Interviewer: A methionine in a loop, with two isoleucines on a nearby helix, marks this site on the RQC domain-containing protein from Methanobacterium.

The target sequence is: MPYMICKKCDVYYEIADENAEKDLKSCQCGSKMKYYEKLEDFLNSKERKTNGNSIPVIERLVIDYESAISRIILQCMLEIPIELGIKRFMLILNGKESPFITKYKLYKLKTYGMLSNYTEEQLRIIIDSIIENGFLKTEYKSEYEGSYLELTDKGKFFLNVGDNIEMGFLKKVIK

The starting minibinder, 63 residues long, is: PRFYMKPRDYKSREEVFETFEEVVGEDKELRRILRETKRKAKNFNAKTLAYVFQYILELYNKQ

Folding the sequences together gives this model.
Amino acid sequence: MPYMICKKCDVYYEIADENAEKDLKSCQCGSKMKYYEKLEDFLNSKERKTNGNSIPVIERLVIDYESAISRIILQCMLEIPIELGIKRFMLILNGKESPFITKYKLYKLKTYGMLSNYTEEQLRIIIDSIIENGFLKTEYKSEYEGSYLELTDKGKFFLNVGDNIEMGFLKKVIK
Amino acid sequence: PRFYMKPRDYKSREEVFETFEEVVGEDKELRRILRETKRKAKNFNAKTLAYVFQYILELYNKQ
């Protein structure tokens, strides 16, 4: 969880995204605020005032359960060694049987069938939302082969970062 | 300390919760997370819960 901190006033602001950073670069006192990716980075920095009064306690480890579903979906895409479209992708997540799953031994994937509790329609809505938010993309291959799914740089970054990035856009779809 | 939960086929949500509780013992933060998960992830099946707990332990072990 990133913060904007004014070391002069010992005030910090929890920011939700990069747009909030653009809006909060200066404190009311006129001093430039500094960006810290984690509050503990500020608490351990040389710029911290020891007499800055009570700085709120660092937030505890927070789990975004909606992001867990997204993480499973993106991890599944990373595990698949072939190009495929959304229909075949959903079969793998649902743990269905089909000739292509048997041929490529996709039933052996760690993520195979992890989302079997969702219907195909629910999975489609979830995956479409992930595409709309830039974690996956559809690549056109040809008129005969159609399109396939690909993990974006944003999706790869999300998988590599150990942080609990909010996936609030999935809240209406995931219970 | 470092905590590890084996990846395997858990037969129920209850087995996953019991396994996680046994692994984390008396760790206050991980026990808080166990209670929070029970409340917030009621619709997760056993496979999803096991994945989530393994991921949580990875995050915790990196601290």

How do they meet?

Designer: That methionine is the target's Met114. The binder's second and third helices and the loop between them face it, along with the target's Leu61, Ile63, Tyr65, Ile69, Arg71 and Ile72. Every structure and binding verdict here comes from computation, with nothing measured. Each design is compared with the parent, the best design so far.

Interviewer: Are the binder mutations Lys40Asn and Ile56Asn tolerated without loss of affinity?

Designer: No, predicted affinity drops. Lys40 in helix 2 rests on target Tyr65, and Ile56 in helix 3 on target Ile63. Short, polar asparagines probably cover those surfaces poorly, though the design has no reliable pose to inspect.

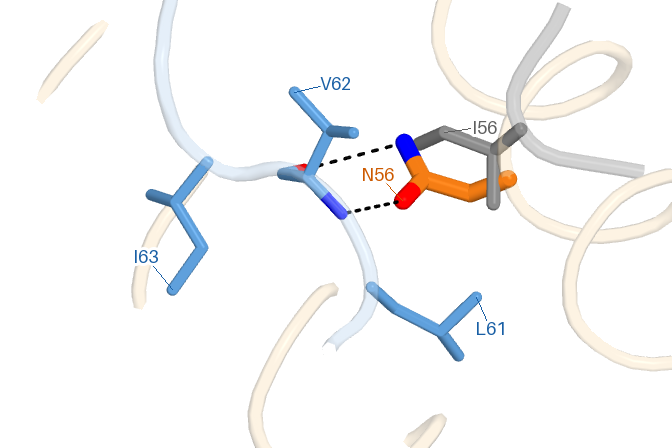
Ile56Asn near target Leu61, Val62 and Ile63, with the old side chain gray, the new one orange and target residues blue. Throughout, dashed lines are the polar contacts of just the one model drawn; some don't hold up in repeat predictions, and the text doesn't count them.

Interviewer: I need a binder at least as good as the parent. Does Phe44Met with Thr48Ile clear that bar?

Designer: No, it is predicted to fall far short. Loop residue Phe44 lies against target Tyr65 and Ile69, while Thr48 in helix 3 touches Ile72 and hydrogen-bonds to Met114's backbone. The mutations remove a ring and a hydroxyl, and the new arrangement is uncertain.

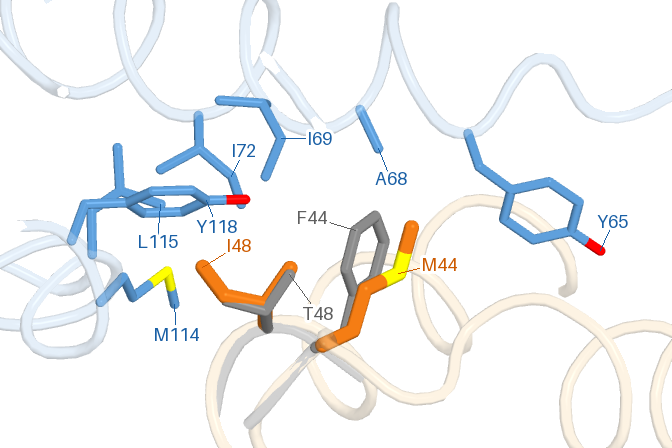
Thr48Ile and Phe44Met near target Tyr65, Ile69, Ile72 and Met114.

Interviewer: Are Arg32Leu, Ile33Phe and Tyr55Met worth making?

Designer: Probably not; binding is predicted to fall. In helix 2, Arg32 and Ile33 contact target Leu61, and in helix 3, Tyr55 bonds to target Arg71 and Asp163's backbone. Leucine would remove a like-charge pairing with target Arg60, but the combination yields no dependable complex.

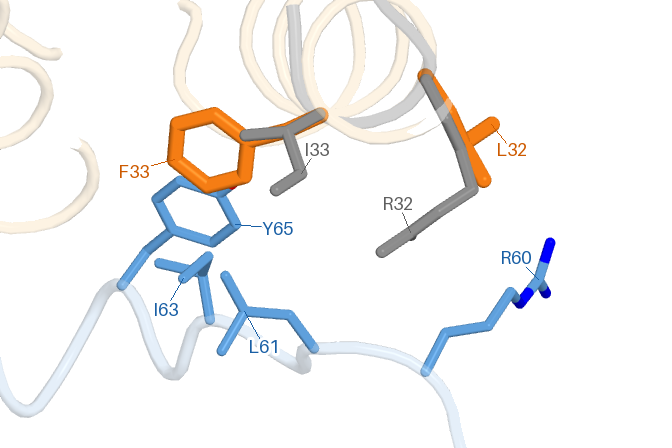
Arg32Leu and Ile33Phe beside target Arg60 and Leu61.

Interviewer: After Phe44His, Tyr55Trp and Ile56Leu, does the binder attach better?

Designer: No, it is expected to attach much less well, and its placement is unclear. Histidine brings polarity to the target's Tyr65 and Ile69, tryptophan adds bulk by Arg71, and leucine changes the branching against Ile63. Any could spoil the fit.

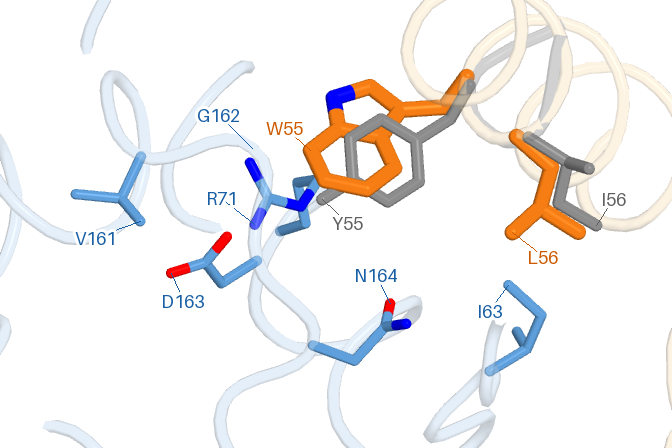
Tyr55Trp and Ile56Leu near target Ile63, Arg71 and Asp163.

Interviewer: Do Asn45Asp, Thr48Ile and Ile56Ala make a better or a worse binder?

Designer: A far worse one, by prediction, with no settled pose. Loop residue Asn45 hydrogen-bonds to the backbone of target Met114, and aspartate cannot donate such a bond. Isoleucine again replaces the hydroxyl at 48, and alanine offers target Ile63 little surface.

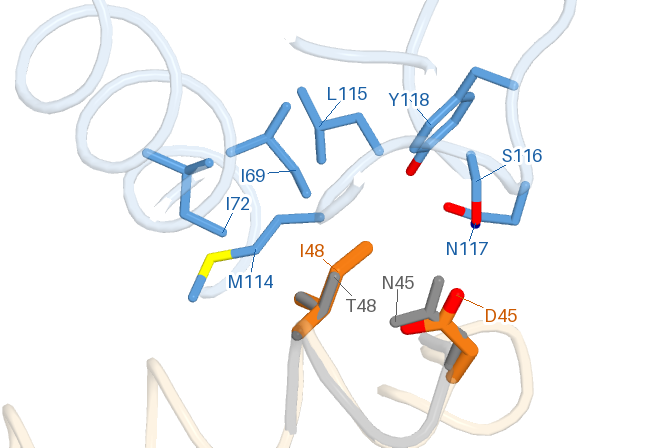
Thr48Ile and Asn45Asp near target Ile72, Met114 and Ser116.

Interviewer: Does affinity survive Glu29Asp, Glu36Thr and Tyr51Ser?

Designer: No, some computed affinity is lost. The helix 2 glutamates reach target Leu61 and Tyr65, and Tyr51 in helix 3 spans Arg71, Ile72 and Met114. All three replacements are shorter and may not reach, but no trustworthy structure confirms that.

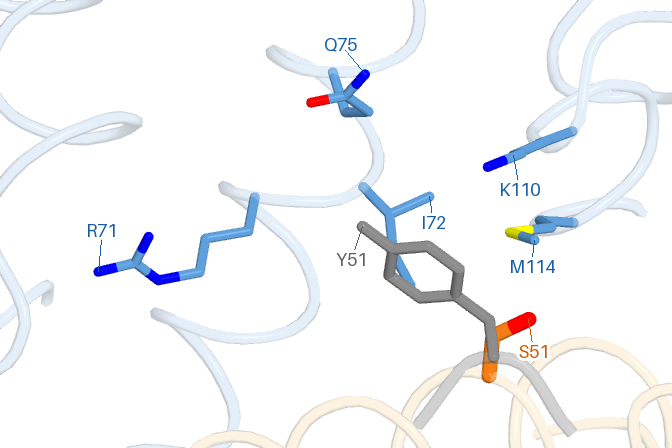
Tyr51Ser facing target Arg71, Ile72 and Met114.

Interviewer: Does the design with Arg32Lys, Gln54Leu and Gln63Leu at least match the parent?

Designer: No, it falls well short in the predictions, and its pose is unresolved. Arg32 bonds to the backbone of target Leu61, the terminal Gln63 only grazes that residue, and Gln54 has no lasting target contact. These modest contacts don't explain so large a drop.

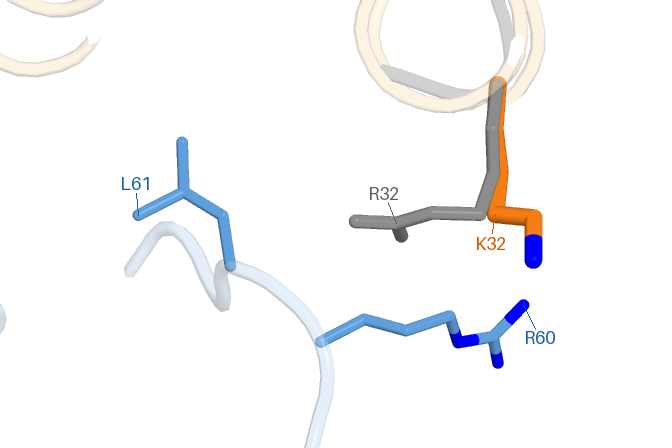
Arg32Lys beside target Arg60 and Leu61.

Interviewer: What about Ala41Phe, Tyr51Phe and Tyr55Phe? Worth it?

Designer: Probably, yes; a gain in binding is predicted. Ala41 in helix 2 hardly reaches target Tyr65, whereas Phe41 covers Ile63, Tyr65 and Ala68. Phe51 keeps the tyrosine's partners. Phe55 gives up hydrogen bonds but lies against target Ile63, Arg71, Gly162 and Asp163.

The binder shifts, losing Glu29's and Arg32's bonds to target Leu61, while its Lys47 gains bonds to the backbone of target Leu109 and Lys110. Broader nonpolar contact plausibly helps, though no mutation can be credited alone. This design becomes the parent.

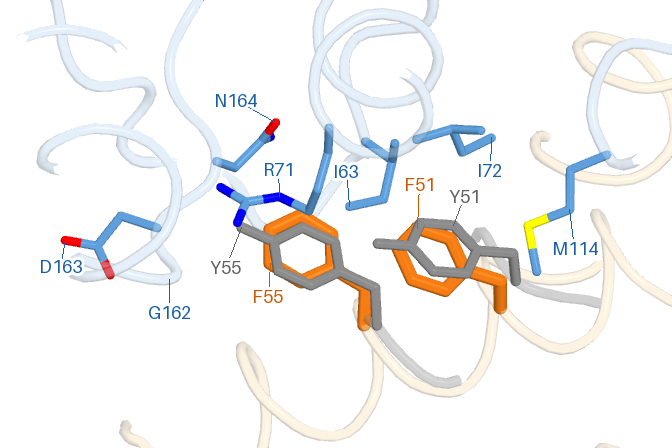
Tyr55Phe and Tyr51Phe near target Ile63, Arg71, Ile72 and Met114.

Interviewer: Is attachment stronger after Phe44Leu, Phe55Tyr and Gln63Val?

Designer: No, modelled attachment is far weaker, with no convincing pose. Leucine removes the ring against target Tyr65 and Ile69, and the restored hydroxyl at 55 may not suit the shifted interface. Binder Gln63 has only a glancing contact to lose.

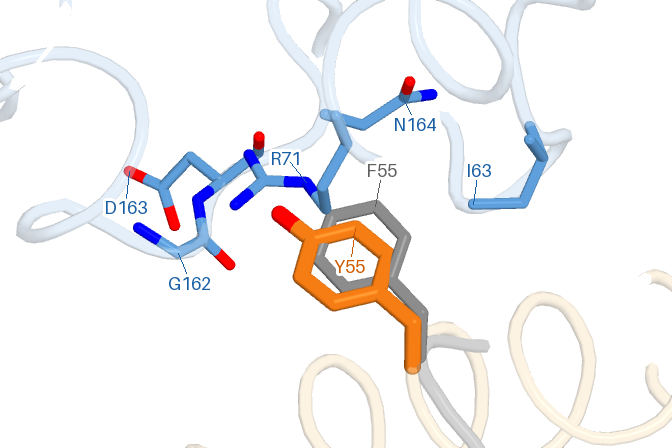
Phe55Tyr near target Ile63, Arg71, Gly162 and Asp163.

Interviewer: Better or worse with Thr48Gln, Phe51Tyr and Leu59Glu?

Designer: Much worse, as predicted. Gln48 keeps the bond to target Met114 and adds one to Asn117, but Tyr51 loses Arg71, and Glu59 in helix 3 loses leucine's contacts with Asp163 and Asn164. The binder moves, and its Asn45 and Lys47 lose hydrogen bonds to the target's loop. The added bond apparently cannot compensate.

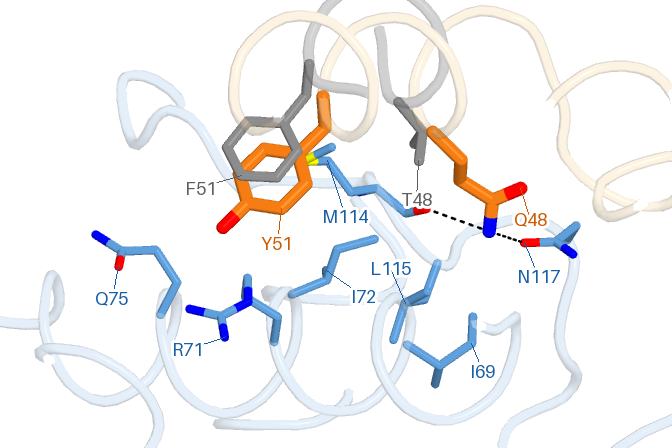
Phe51Tyr and Thr48Gln near target Arg71, Met114 and Asn117.

Interviewer: Are Val52Met, Ile56Val and Lys62Arg tolerated?

Designer: No, expected affinity drops sharply. In helix 3, Val52 and Ile56 both touch target Ile63, and Lys62 bonds to the backbone of Val161 and Gly162. Lengthening one nonpolar side chain and shortening the other may upset the fit, but the complex is too uncertain to tell.

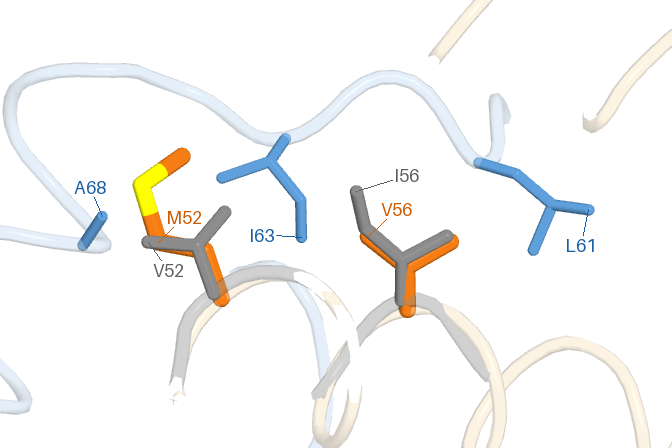
Val52Met and Ile56Val near target Leu61, Ile63 and Ala68.

Interviewer: Does Lys40Leu with Phe44Trp meet the parent's standard?

Designer: No, it is predicted to miss by a wide margin. Lys40 only brushes the target around Tyr65, and Leu40 meets target Leu39 instead. Trp44 keeps Ile69 but trades Tyr65 for Asn117. The binder shifts, and its Phe41 leaves target Ile63 and Ala68, so the larger ring may be displacing its neighbours.

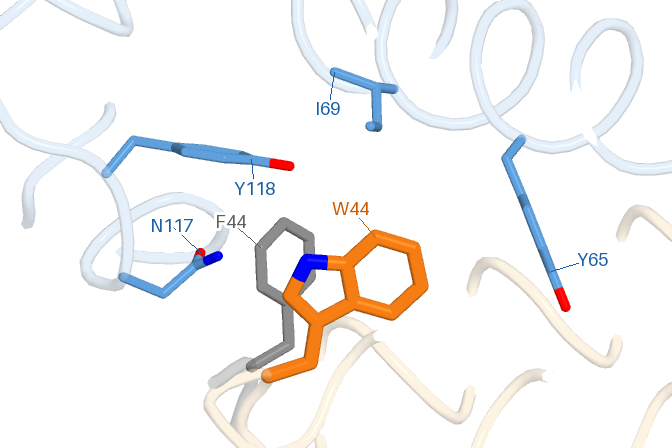
Phe44Trp near target Tyr65, Ile69 and Asn117.

Interviewer: Would Glu36Gln, Asn45Glu and Lys62Glu pay off?

Designer: Probably not; a steep fall in binding is predicted, without a credible pose. Glu36 touches target Val62, Asn45 bonds to Ser116 and Gly113's backbone, and Lys62 bonds to the backbone of Val161 and Gly162. Glutamates cannot donate hydrogen bonds to backbone carbonyls, which may matter at both 45 and 62.

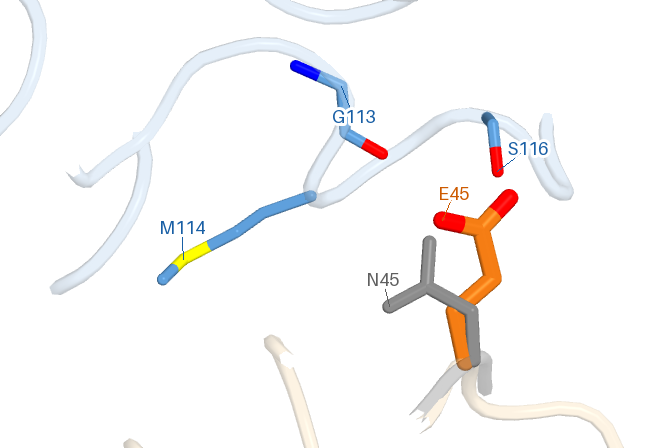
Asn45Glu beside target Gly113, Met114 and Ser116.

Interviewer: Does the binder hold on better with Phe51Met, Phe55Met and Lys62Arg?

Designer: No, its computed hold is much weaker. Of the rings' target partners, Met51 keeps only Met114 and Met55 only Arg71. Arg62 loses lysine's backbone bonds as the binder shifts. Flexible methionines seem to cover less of this surface than flat rings.

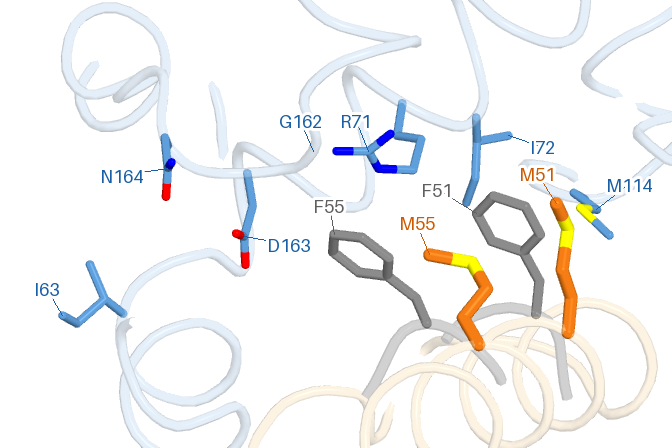
Phe55Met and Phe51Met near target Ile63, Arg71, Ile72 and Met114.

Interviewer: Which way do Glu36Asp, Phe51His and Phe55Val take it?

Designer: Toward far worse predicted binding, with no clear placement. Aspartate shortens the reach to target Val62, histidine puts a polar ring against Ile72 and Met114, and valine is probably too small to span Ile63 and Arg71.

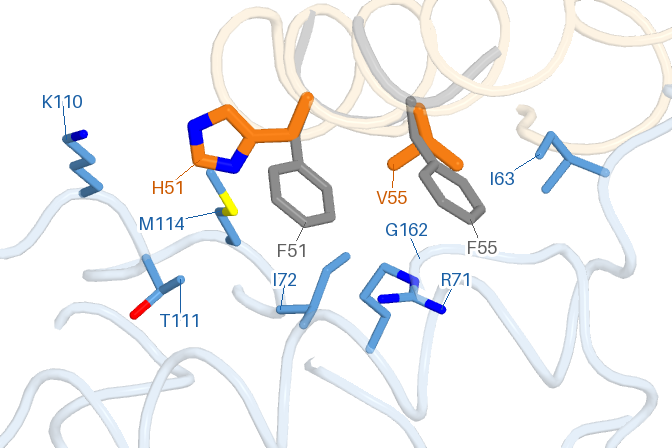
Phe55Val and Phe51His near target Ile63, Arg71, Ile72 and Met114.

Interviewer: Can the binder take Phe17Ile and Glu58Lys without losing affinity?

Designer: Yes, and predicted affinity even improves. Neither position 17 in helix 1 nor 58 in helix 3 contacts the target consistently, before or after. Binder Ile33 gains contact with target Ile58, and Lys62 loses its bond to Gly162, which hardly explains the gain. Both mutations carry forward into the new parent.

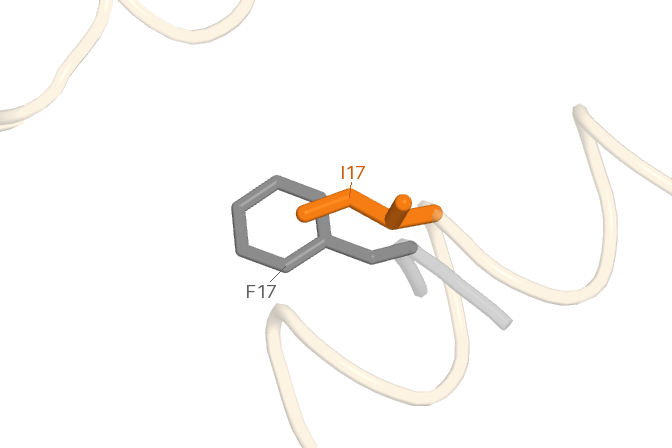
Phe17Ile, with no target residue close enough to draw.

Interviewer: Does Ile33Arg with Lys40Val and Phe55Ser clear the bar?

Designer: No, it is predicted to land far below, in no definite pose. Arginine brings charge to the contact with target Ile58, valine shortens the side chain on Tyr65, and serine removes the ring over Ile63 and Arg71. Each could cost nonpolar contact.

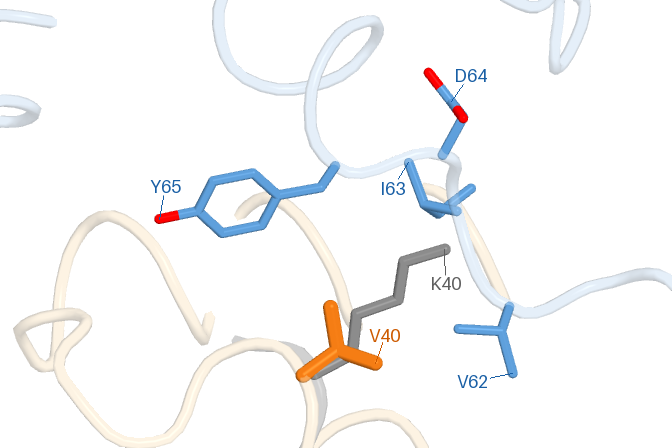
Lys40Val near target Val62, Ile63, Asp64 and Tyr65.

Interviewer: Are Pro7Glu and Asn43Asp worth having?

Designer: Probably not; binding is expected to fall heavily. Both lie in loops. Pro7 has no regular partner, whereas Glu7 forms a salt bridge with target Lys110. Asp43 keeps asparagine's bond to target Tyr65 and adds one to Asn117. Elsewhere, binder Asn45 loses Ser116, Val52 loses Ile63, and Lys62 loses a salt bridge with Asp163. Those losses may outweigh the gains.

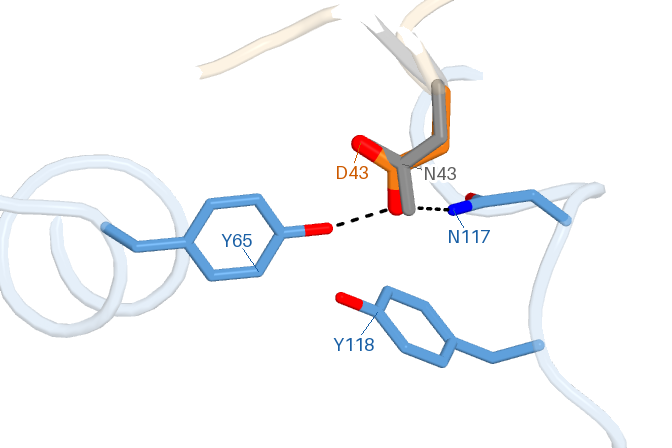
Asn43Asp near target Tyr65, Asn117 and Tyr118.

Interviewer: After Pro7Glu, Lys40Glu and Thr48Ala, does it attach better than the parent?

Designer: Yes, it is predicted to attach better. Glu7 again pairs with target Lys110. Glu40 keeps lysine's contact with Tyr65, adds Leu61 and forms a salt bridge with Lys175. Ala48 gives up the hydrogen bond to Met114 but still touches it, and binder Phe44 gains target Ala68.

Complementary charges plausibly help. Since Pro7Glu appears in both this design and the previous one, Asn43Asp is the likelier culprit there, though that isn't isolated. All three mutations are kept.

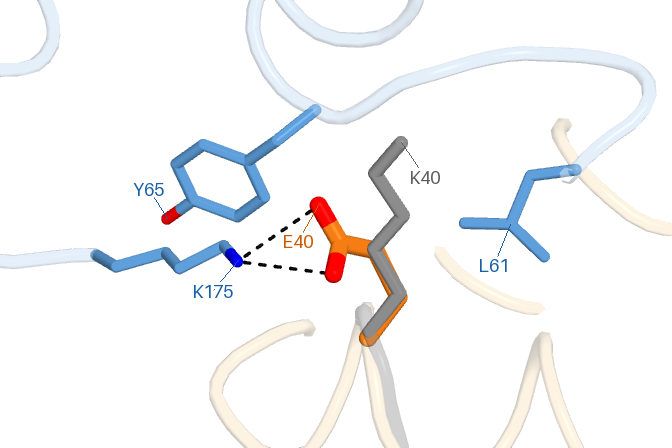
Lys40Glu near target Leu61, Tyr65 and Lys175.

Interviewer: Which design is best overall?

Designer: That one, carrying Pro7Glu, Phe17Ile, Lys40Glu, Ala41Phe, Thr48Ala, Tyr51Phe, Tyr55Phe and Glu58Lys. Its interface is confidently modelled, and its predicted binding far exceeds the starting design's.

Its sequence is: PRFYMKERDYKSREEVIETFEEVVGEDKELRRILRETKREFKNFNAKALAFVFQFILKLYNKQ

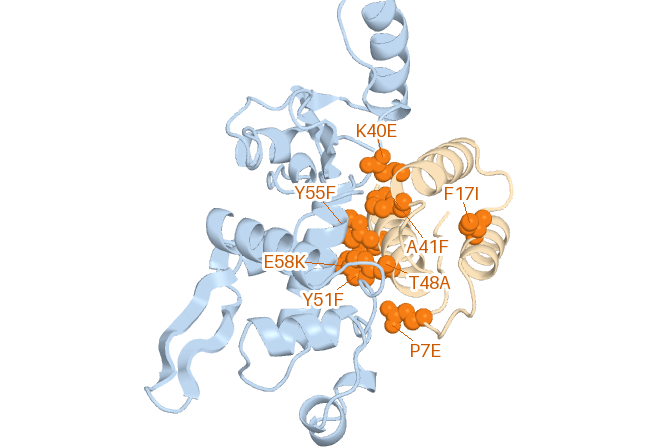
The final complex, with the target pale blue, the binder pale orange and the side chains that differ from the start as orange spheres.

Interviewer: So what does this target want from a binder?

Designer: The predictions favor phenylalanines at binder positions 41, 44, 51 and 55. The first two cover the target around Tyr65 and Ala68, Phe51 spans Arg71, Ile72, Gln75 and Met114, and Phe55 joins Ile56 against Ile63. Around that core, they favor hydrogen-bonding side chains: Asn45 and Lys47 for the backbone of the target loop carrying Met114, and Asn43 for the backbone of Lys175. Glutamates at 7 and 40 pair with target Lys110 and Lys175, and a small residue suits 48, where alanine shows that the hydroxyl is dispensable.

They disfavor replacing those phenylalanines with smaller, bulkier or more polar side chains, enlarging 48, changing Ile56, or putting acids at 43 and 45. Every design combines several mutations, so these preferences for single positions remain inferences.